# Substitutions in a minibinder against an LprI-like protein

The target was the lysozyme inhibitor LprI-like N-terminal domain-containing protein from Erwiniaceae.

Target sequence: MKLTALVLLSLTFPMIGLAAEPGEEIDQQLQACKLHANSTADNAQCYSSAIQQWDDELNKQYQLLLNAQPQSVRQKIIAAQRSWLHYRDSYNAAISAYYQQQQGTVWPLVAAESKLKVIRDKAIDLYKLRVSTDLAAEQE

Starting binder: DEVERAIYEFRFYNQAYRLFGDLIEKYSQLVDDGEDDGEAAERAEELRRELREAIEARLDELIRNAESDAEREAAEEVKEALLSQV

Co-folded model of the target and the binder:
Amino acid sequence: MKLTALVLLSLTFPMIGLAAEPGEEIDQQLQACKLHANSTADNAQCYSSAIQQWDDELNKQYQLLLNAQPQSVRQKIIAAQRSWLHYRDSYNAAISAYYQQQQGTVWPLVAAESKLKVIRDKAIDLYKLRVSTDLAAEQE
Amino acid sequence: DEVERAIYEFRFYNQAYRLFGDLIEKYSQLVDDGEDDGEAAERAEELRRELREAIEARLDELIRNAESDAEREAAEEVKEALLSQV
Repeated sequence: MKLTALVLLSLTFPMIGLAAEPGEEIDQQLQACKLHANSTADNAQCYSSAIQQWDDELNKQYQLLLNAQPQSVRQKIIAAQRSWLHYRDSYNAAISAYYQQQQGTVWPLVAAESKLKVIRDKAIDLYKLRVSTDLAAEQE
Repeated sequence: DEVERAIYEFRFYNQAYRLFGDLIEKYSQLVDDGEDDGEAAERAEELRRELREAIEARLDELIRNAESDAEREAAEEVKEALLSQV
């Protein structure tokens, strides 16, 4: 029956909700924004908003990670994230230069999507690092 | 403390980079172009002045509004880091 949604709920929501990576709602909001965008300027605003939201998520995951660690580990993570800032800046410059070789208004949007992914992937990476030890406790 | 300062440094740098990152990249390109194009060099100089003023205004606001030494020191560090790129 089409209303046996109980099976779909039990198979999808519990597993996704418990194991879901941070910011799934940000990704969903980006896709919804793009579906309703009527111009290049509308699409650029969609990416600008998603970048801001993923920046906020990255900052949250960084804070959660640092607060969970002793000082010696915190210092190494701080050093690593300072290096990541340099990487992000350099890679964003390379992304810009790479797509500026193309003609057309779509390529700044493709560049924005690539730059968004850099932030998104780091936020998820910090989350995964922080939670990676939780499974060890259950396996023992 | 060190953790508070690190969190604010990361946050403030990312916020400022979102505002100014593309302009800093444009400035860098105009400087490169300006090695043999006087018009590009003139535009680079104009952008540099405007960009430094905007960076100073933004980070000076964060410094003025800081509620802790860690927050203020973070904003000062970010200001220096961004101005060193322009």

Nothing was measured at the bench, and every structure and effect on binding described here is a model's prediction.

## Along the binder's first helix

The first step, Phe10→Leu/Glu25→Asn, scored below the starting design. The binder's Phe10 had rested against the target's Leu58, Tyr62, Gln81, Trp84 and Leu85. Leucine kept much of this largely hydrophobic patch and added Asn59, but no longer reached Gln81 or Trp84. Farther along the helix, Asn25 stayed beside target Ala93 without the glutamate's hydrogen bond to Ser96, and the bond from binder Tyr17 to target Asn92 also disappeared. Either substitution could have been responsible.

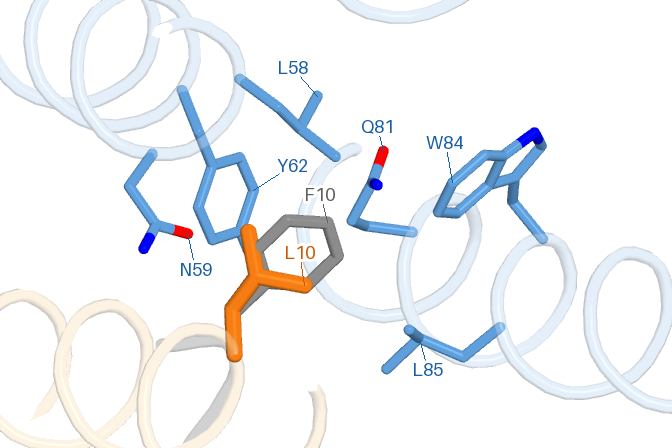
Phe10→Leu among target Leu58, Tyr62, Trp84 and Leu85, with the old side chain in gray, the new one in orange and target residues in blue. In every panel, a dashed line is a polar contact in that particular model; some don't hold up in repeat predictions, and the text doesn't count them.

Glu9→Asp/Arg18→Gln was computed to be highly unfavorable, and the binder could not be placed reliably. Its Glu9 had formed a salt bridge with target Arg82, while its Arg18 had lain along Ile51 and Gln52 and paired with Asp55. Aspartate keeps the charge with less reach, and glutamine has no charge, so both ion pairs may have suffered.

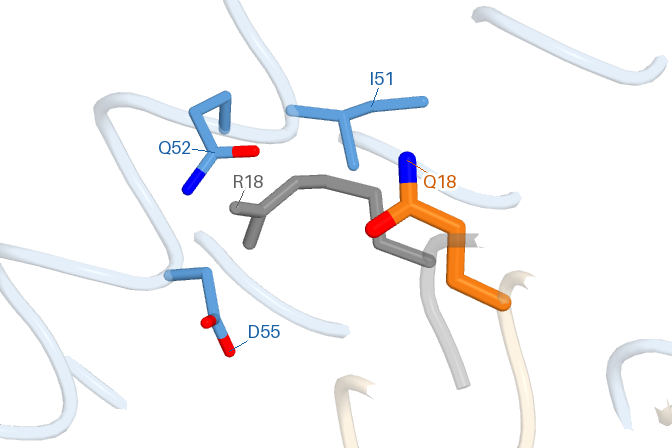
Arg18→Gln beside target Ile51, Gln52 and Asp55.

Ala6→Asp/Glu76→Arg was also expected to be a much weaker binder than the start, again with no dependable model of the complex. The binder's Ala6 had sat against target Ile78, a greasy neighbor for a carboxylate. Glu76, on the binder's third helix, had made no consistent contact with the target, although reversing its charge could have mattered indirectly.

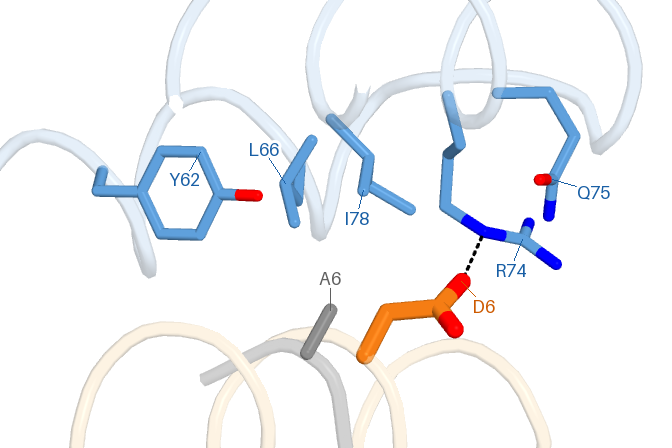
Ala6→Asp near target Tyr62, Leu66 and Ile78.

## The rim of the interface

Arg11→Lys/Gln85→Lys was predicted to stabilize the complex and became the best design so far. The contacts hardly explained why: binder Lys11 leaned on target Asn59 as the arginine had, and binder Lys85, on the third helix, only grazed Asp89, like the glutamine before it. A positive charge near that aspartate may have been useful, but neither substitution was tested alone. Both lysines were carried forward.

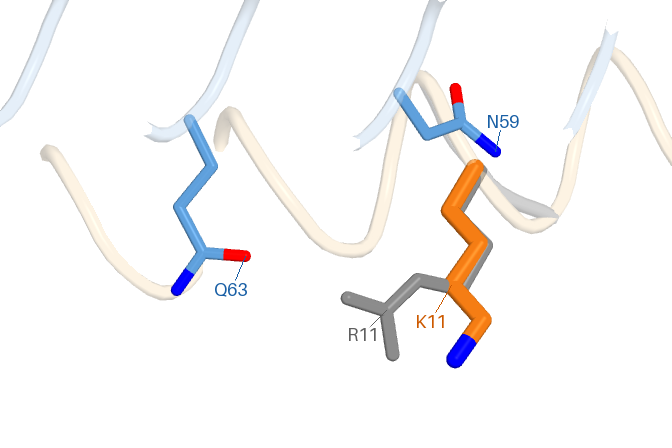
Arg11→Lys next to target Asn59 and Gln63.

Next came Ile7→Val/Phe12→Leu, which scored below the lysine-bearing design. Binder Val7 still met target Gln63, and neither side chain at binder position 12 engaged the target consistently. Near the binder's N-terminus, Glu2 picked up Ile78 and a salt bridge to Arg74, and Val3 touched Leu66, while binder Asp22 lost its salt bridge to Lys115. That mixed exchange gave no clear cause. The smaller residue at position 12 might have affected the binder's own packing.

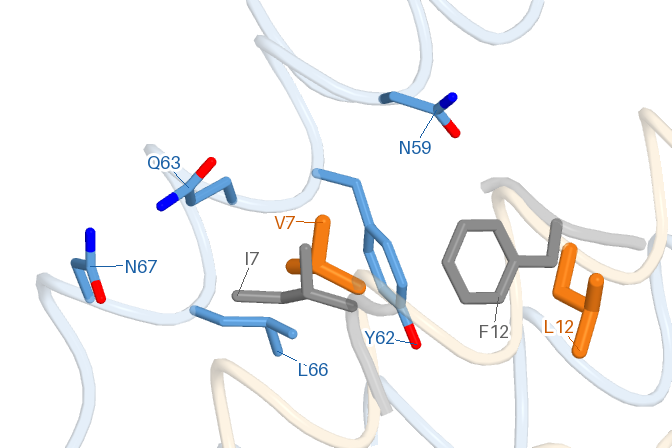
Ile7→Val and Phe12→Leu, with target Asn59, Tyr62, Gln63 and Leu66.

With Ser28→Glu/Arg43→Glu, predicted binding was essentially unchanged. Neither binder position had a lasting contact with the target before or after. A salt bridge appeared between binder Glu25 and target Lys115, but brought no evident benefit, and the substitutions were not kept.

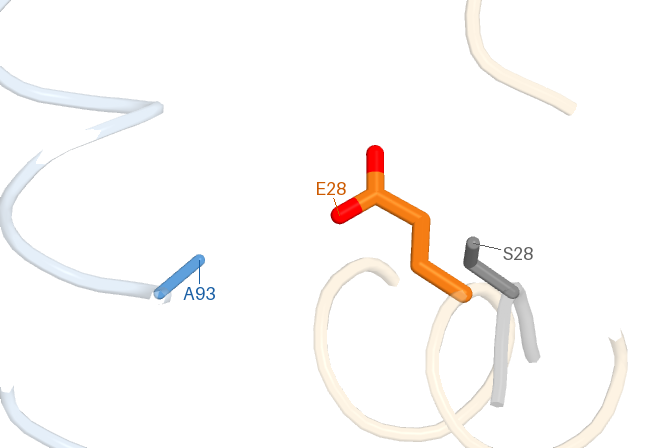
Ser28→Glu, shown with target Ala93.

## Polar contacts across the target's helices

Val3→Asp/Tyr17→Gln was predicted to destabilize the complex markedly. Binder Asp3 preserved the valine's contact with target Arg74 and added a salt bridge to it. However, the binder's Tyr17 had laid its ring against Arg88 and Asp89 and hydrogen-bonded to Asn92, whereas glutamine only brushed the first two and missed the third. Binder Glu25 also came away from Ala93. Losing the broad aromatic surface probably outweighed the new ion pair and the contacts gained from binder Ile7 to Leu66 and binder Asn14 to Asp55.

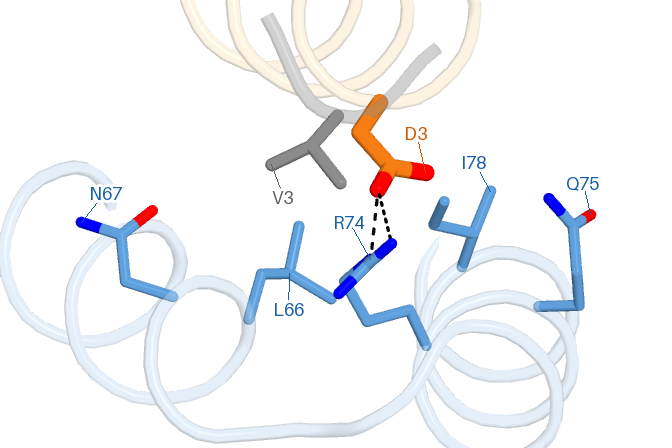
Val3→Asp near target Leu66, Arg74 and Ile78.

Ala6→Asp/Arg18→Asn was expected to hurt binding. Here the binder's Asp6 found partners, keeping target Ile78 while adding a hydrogen bond to Tyr62 and a salt bridge to Arg82, and binder Ile7 reached Leu66. Aspartate could therefore be accommodated at position 6, at least in this model. The short, neutral Asn18, though, gave up the salt bridge to target Asp55 and merely skimmed Ile51, Gln52, Asp55 and Ile119. That was a plausible source of the loss, although burying the aspartate may have cost something too.

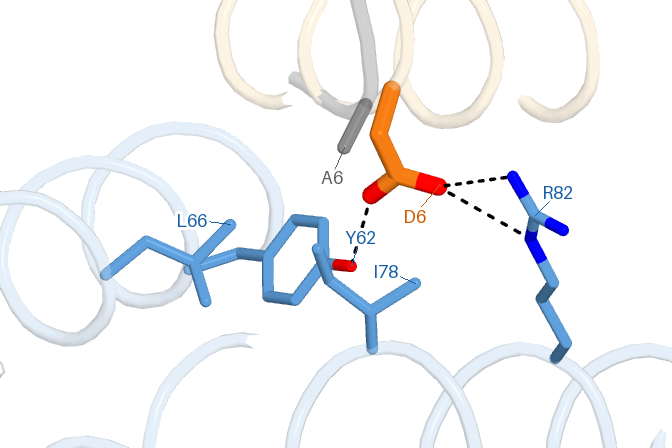
Ala6→Asp among target Tyr62, Leu66, Ile78 and Arg82.

Glu9→Ile/Asn14→Arg scored far below the best design so far and left the binder's position uncertain. Isoleucine could not replace binder Glu9 in its salt bridge with target Arg82. The binder's Asn14 had hydrogen-bonded to target Arg88, so an arginine there would have brought extra bulk and a like charge toward its former partner. Either could have disrupted the fit.

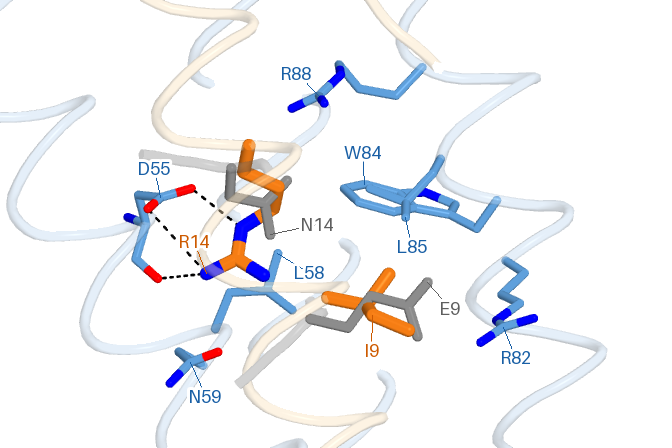
Asn14→Arg and Glu9→Ile, with target Asp55, Arg82, Leu85 and Arg88.

Tyr17→Gln/Leu51→Ile was computed to be strongly unfavorable. Binder Gln17 retained target Asp89 but lost the tyrosine's hold on Arg88 and Asn92, and a new contact between binder Ile7 and target Tyr62 did not compensate. Position 51, on the binder's second helix, had no regular contact with the target in either form. Glutamine at position 17 had now accompanied a large loss with two different partners, which pointed to the tyrosine as an anchor.

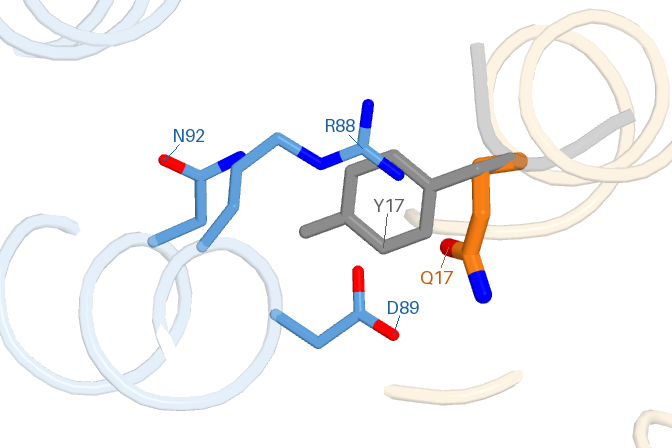
Tyr17→Gln against target Arg88, Asp89 and Asn92.

## The patches around target Asp55, Gln63 and Arg88

The pair Ala6→Gln/Arg18→Gln was expected to hurt badly, and no trustworthy arrangement of the two chains emerged. Glutamine was a much larger residue to fit where binder Ala6 had met target Ile78. At binder position 18 it once more removed the charge that had paired with target Asp55. Crowding and lost attraction were both plausible.

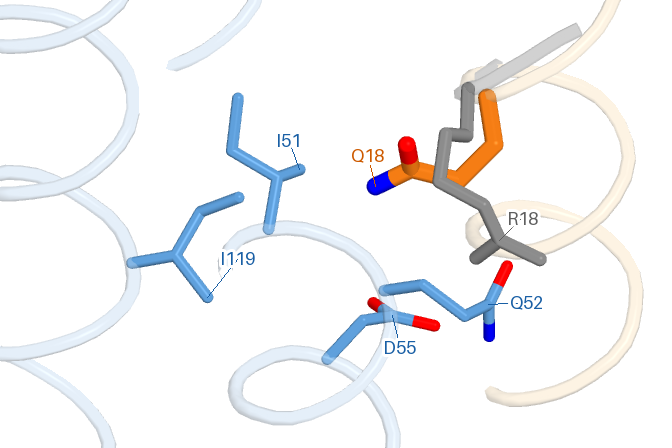
Arg18→Gln near target Ile51, Gln52, Asp55 and Ile119.

Ile7→Asn/Arg18→Asn likewise scored far below the best design so far. Binder Asn7 still touched target Gln63, though with less nonpolar surface to offer. Asn18 managed a hydrogen bond to target Asp55, but lacked the arginine's salt bridge and its contacts with Ile51 and Gln52. Binder Glu2 again gained Arg74 and Ile78, without rescuing the design. A neutral hydrogen bond seemed a poor replacement for the long, charged side chain, though the change at position 7 may have shared the blame.

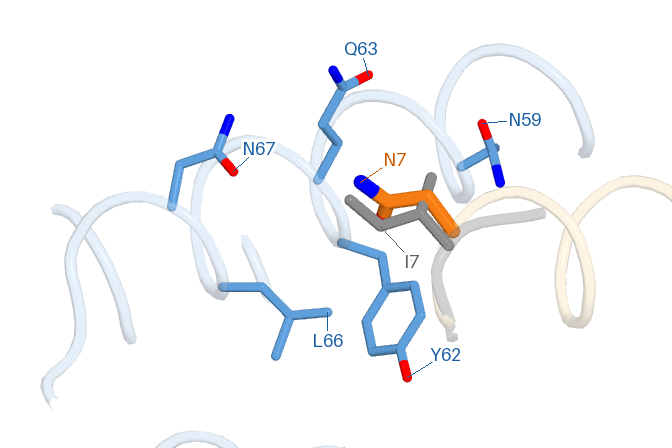
Ile7→Asn beside target Asn59, Tyr62, Gln63 and Leu66.

For Ile7→Glu/Tyr17→Lys, the prediction was a greatly destabilized complex whose geometry could not be trusted. The substitutions put a charge where binder Ile7 had met target Gln63 and removed the ring that had covered Arg88 and Asp89. Lysine might in principle pair with Asp89, but it would also sit near the positive Arg88 and offer no flat surface.

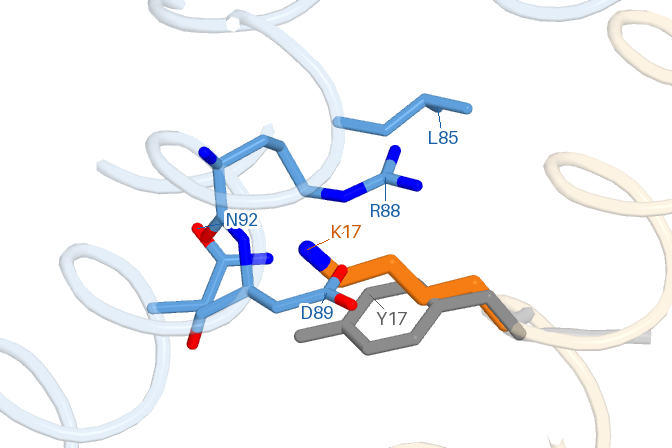
Tyr17→Lys, laid onto the earlier design's pose, with target Leu85, Arg88, Asp89 and Asn92.

Ala6→Pro/Asn14→Leu was expected to be a far weaker binder, and it too failed to settle convincingly on the target. Proline lacks the backbone amide hydrogen that a helix uses, and may have distorted the binder where it faced target Ile78. Leucine's side chain could not make the hydrogen bond that binder Asn14 had formed with target Arg88.

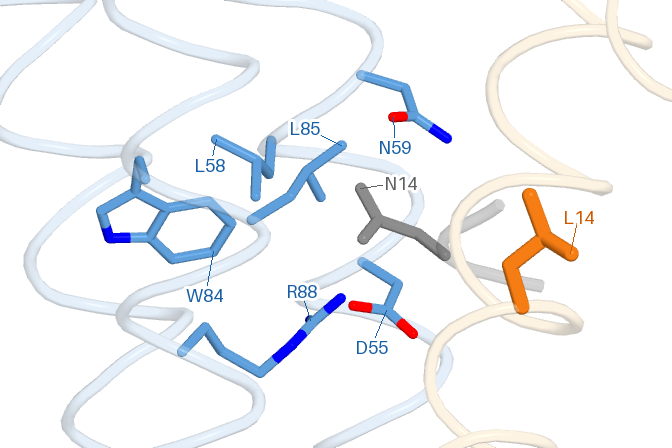
Asn14→Leu, laid onto the earlier design's pose, near target Asp55, Leu58, Leu85 and Arg88.

## Around target Tyr62

Ala6→Ser/Lys85→Arg was computed to be unfavorable. Binder Ser6 kept target Ile78 and added a hydrogen bond to Tyr62. Binder Arg85 made a firmer contact with Asp89 than the lysine had, including a salt bridge, and binder Val3 reached Leu66. These gains did not explain the result. Perhaps serine's lower helix propensity, or the cost of stripping water from polar groups, canceled them.

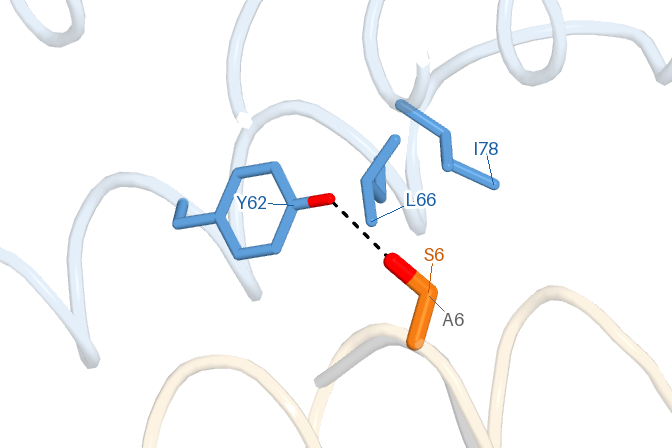
Ala6→Ser near target Tyr62, Leu66 and Ile78.

Ile7→Val/Phe10→Leu was predicted to stabilize the complex greatly and became the best design so far. Binder Val7 kept target Gln63 and gained a backbone hydrogen bond with Asn59. Leu10 gave up Trp84 but retained Leu58, Tyr62, Gln81 and Leu85, and added Asn59. Binder Glu2 engaged Arg74 and Ile78, and Val3 met Leu66, while binder Lys11 lost Asn59 and Asp22 lost Lys115.

Each substitution had appeared earlier, with a different partner, in a design that scored worse, and the gains at binder Glu2 and Val3 had been seen in such designs too. Trimming both residues, a helical turn apart, may have let the helix seat better around target Asn59 and Tyr62. Alternatively, their earlier partners may have masked a benefit.

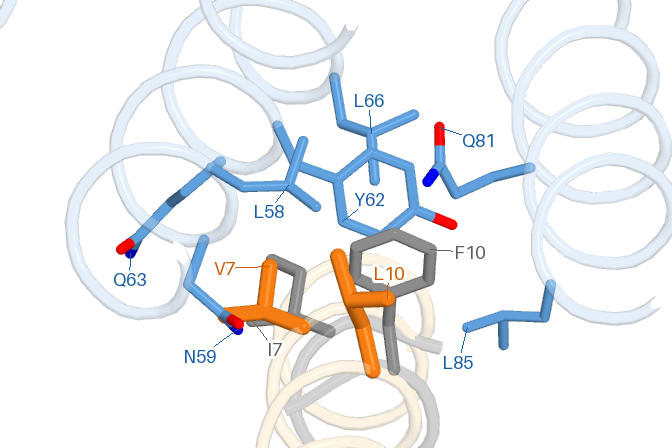
Phe10→Leu and Ile7→Val among target Leu58, Asn59, Tyr62, Gln63, Gln81 and Leu85.

## The complex as a whole

That last design was the best overall. It carried Ile7→Val/Phe10→Leu/Arg11→Lys/Gln85→Lys and scored far above the start, with a confidently modelled interface in which binder Lys85 formed a salt bridge with target Asp89.

Final binder: DEVERAVYELKFYNQAYRLFGDLIEKYSQLVDDGEDDGEAAERAEELRRELREAIEARLDELIRNAESDAEREAAEEVKEALLSKV

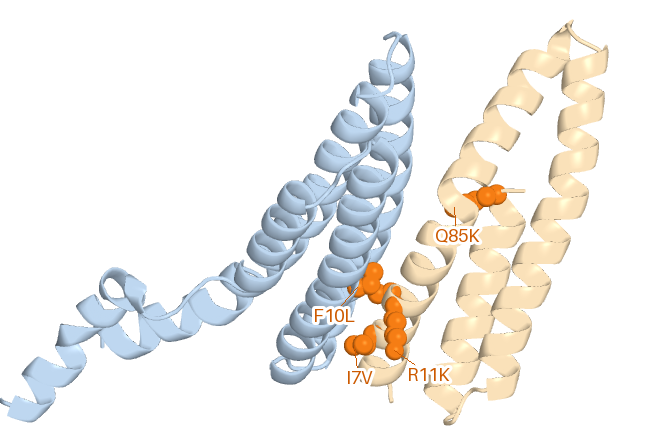
The final complex, with the target in pale blue, the binder in pale orange and the side chains that differ from the start as orange spheres.

## What the target wants from a binder

The predictions favored a single helix carrying most of the interface, with compact nonpolar residues toward its N-terminus: Val3 by target Leu66 and Arg74, Ala6 by Tyr62 and Ile78, Val7 by Gln63, and Leu10 in the patch formed by Leu58, Tyr62 and Leu85. Val7 and Leu10 were favored as a pair. Farther along, binder Tyr13 lay against target Leu85 and Asp89, though it was never varied, and Tyr17 spanned Arg88, Asp89 and Asn92. The small amide of binder Asn14 supplied a hydrogen bond to Arg88.

Around this center, the favored design matched the target's charges, with binder Glu2 against Arg74, Glu9 against Arg82, Arg18 against Asp55 and Lys85 against Asp89.

Since substitutions always came in pairs, the warnings rest on recurring patterns. The predictions argued most consistently against replacing binder Tyr17, Arg18 or Ala6, and also disfavored the variants that altered Glu9 or Asn14 or made position 7 polar. An added salt bridge or hydrogen bond was not enough to improve predicted binding, especially when an existing anchor was given up alongside it.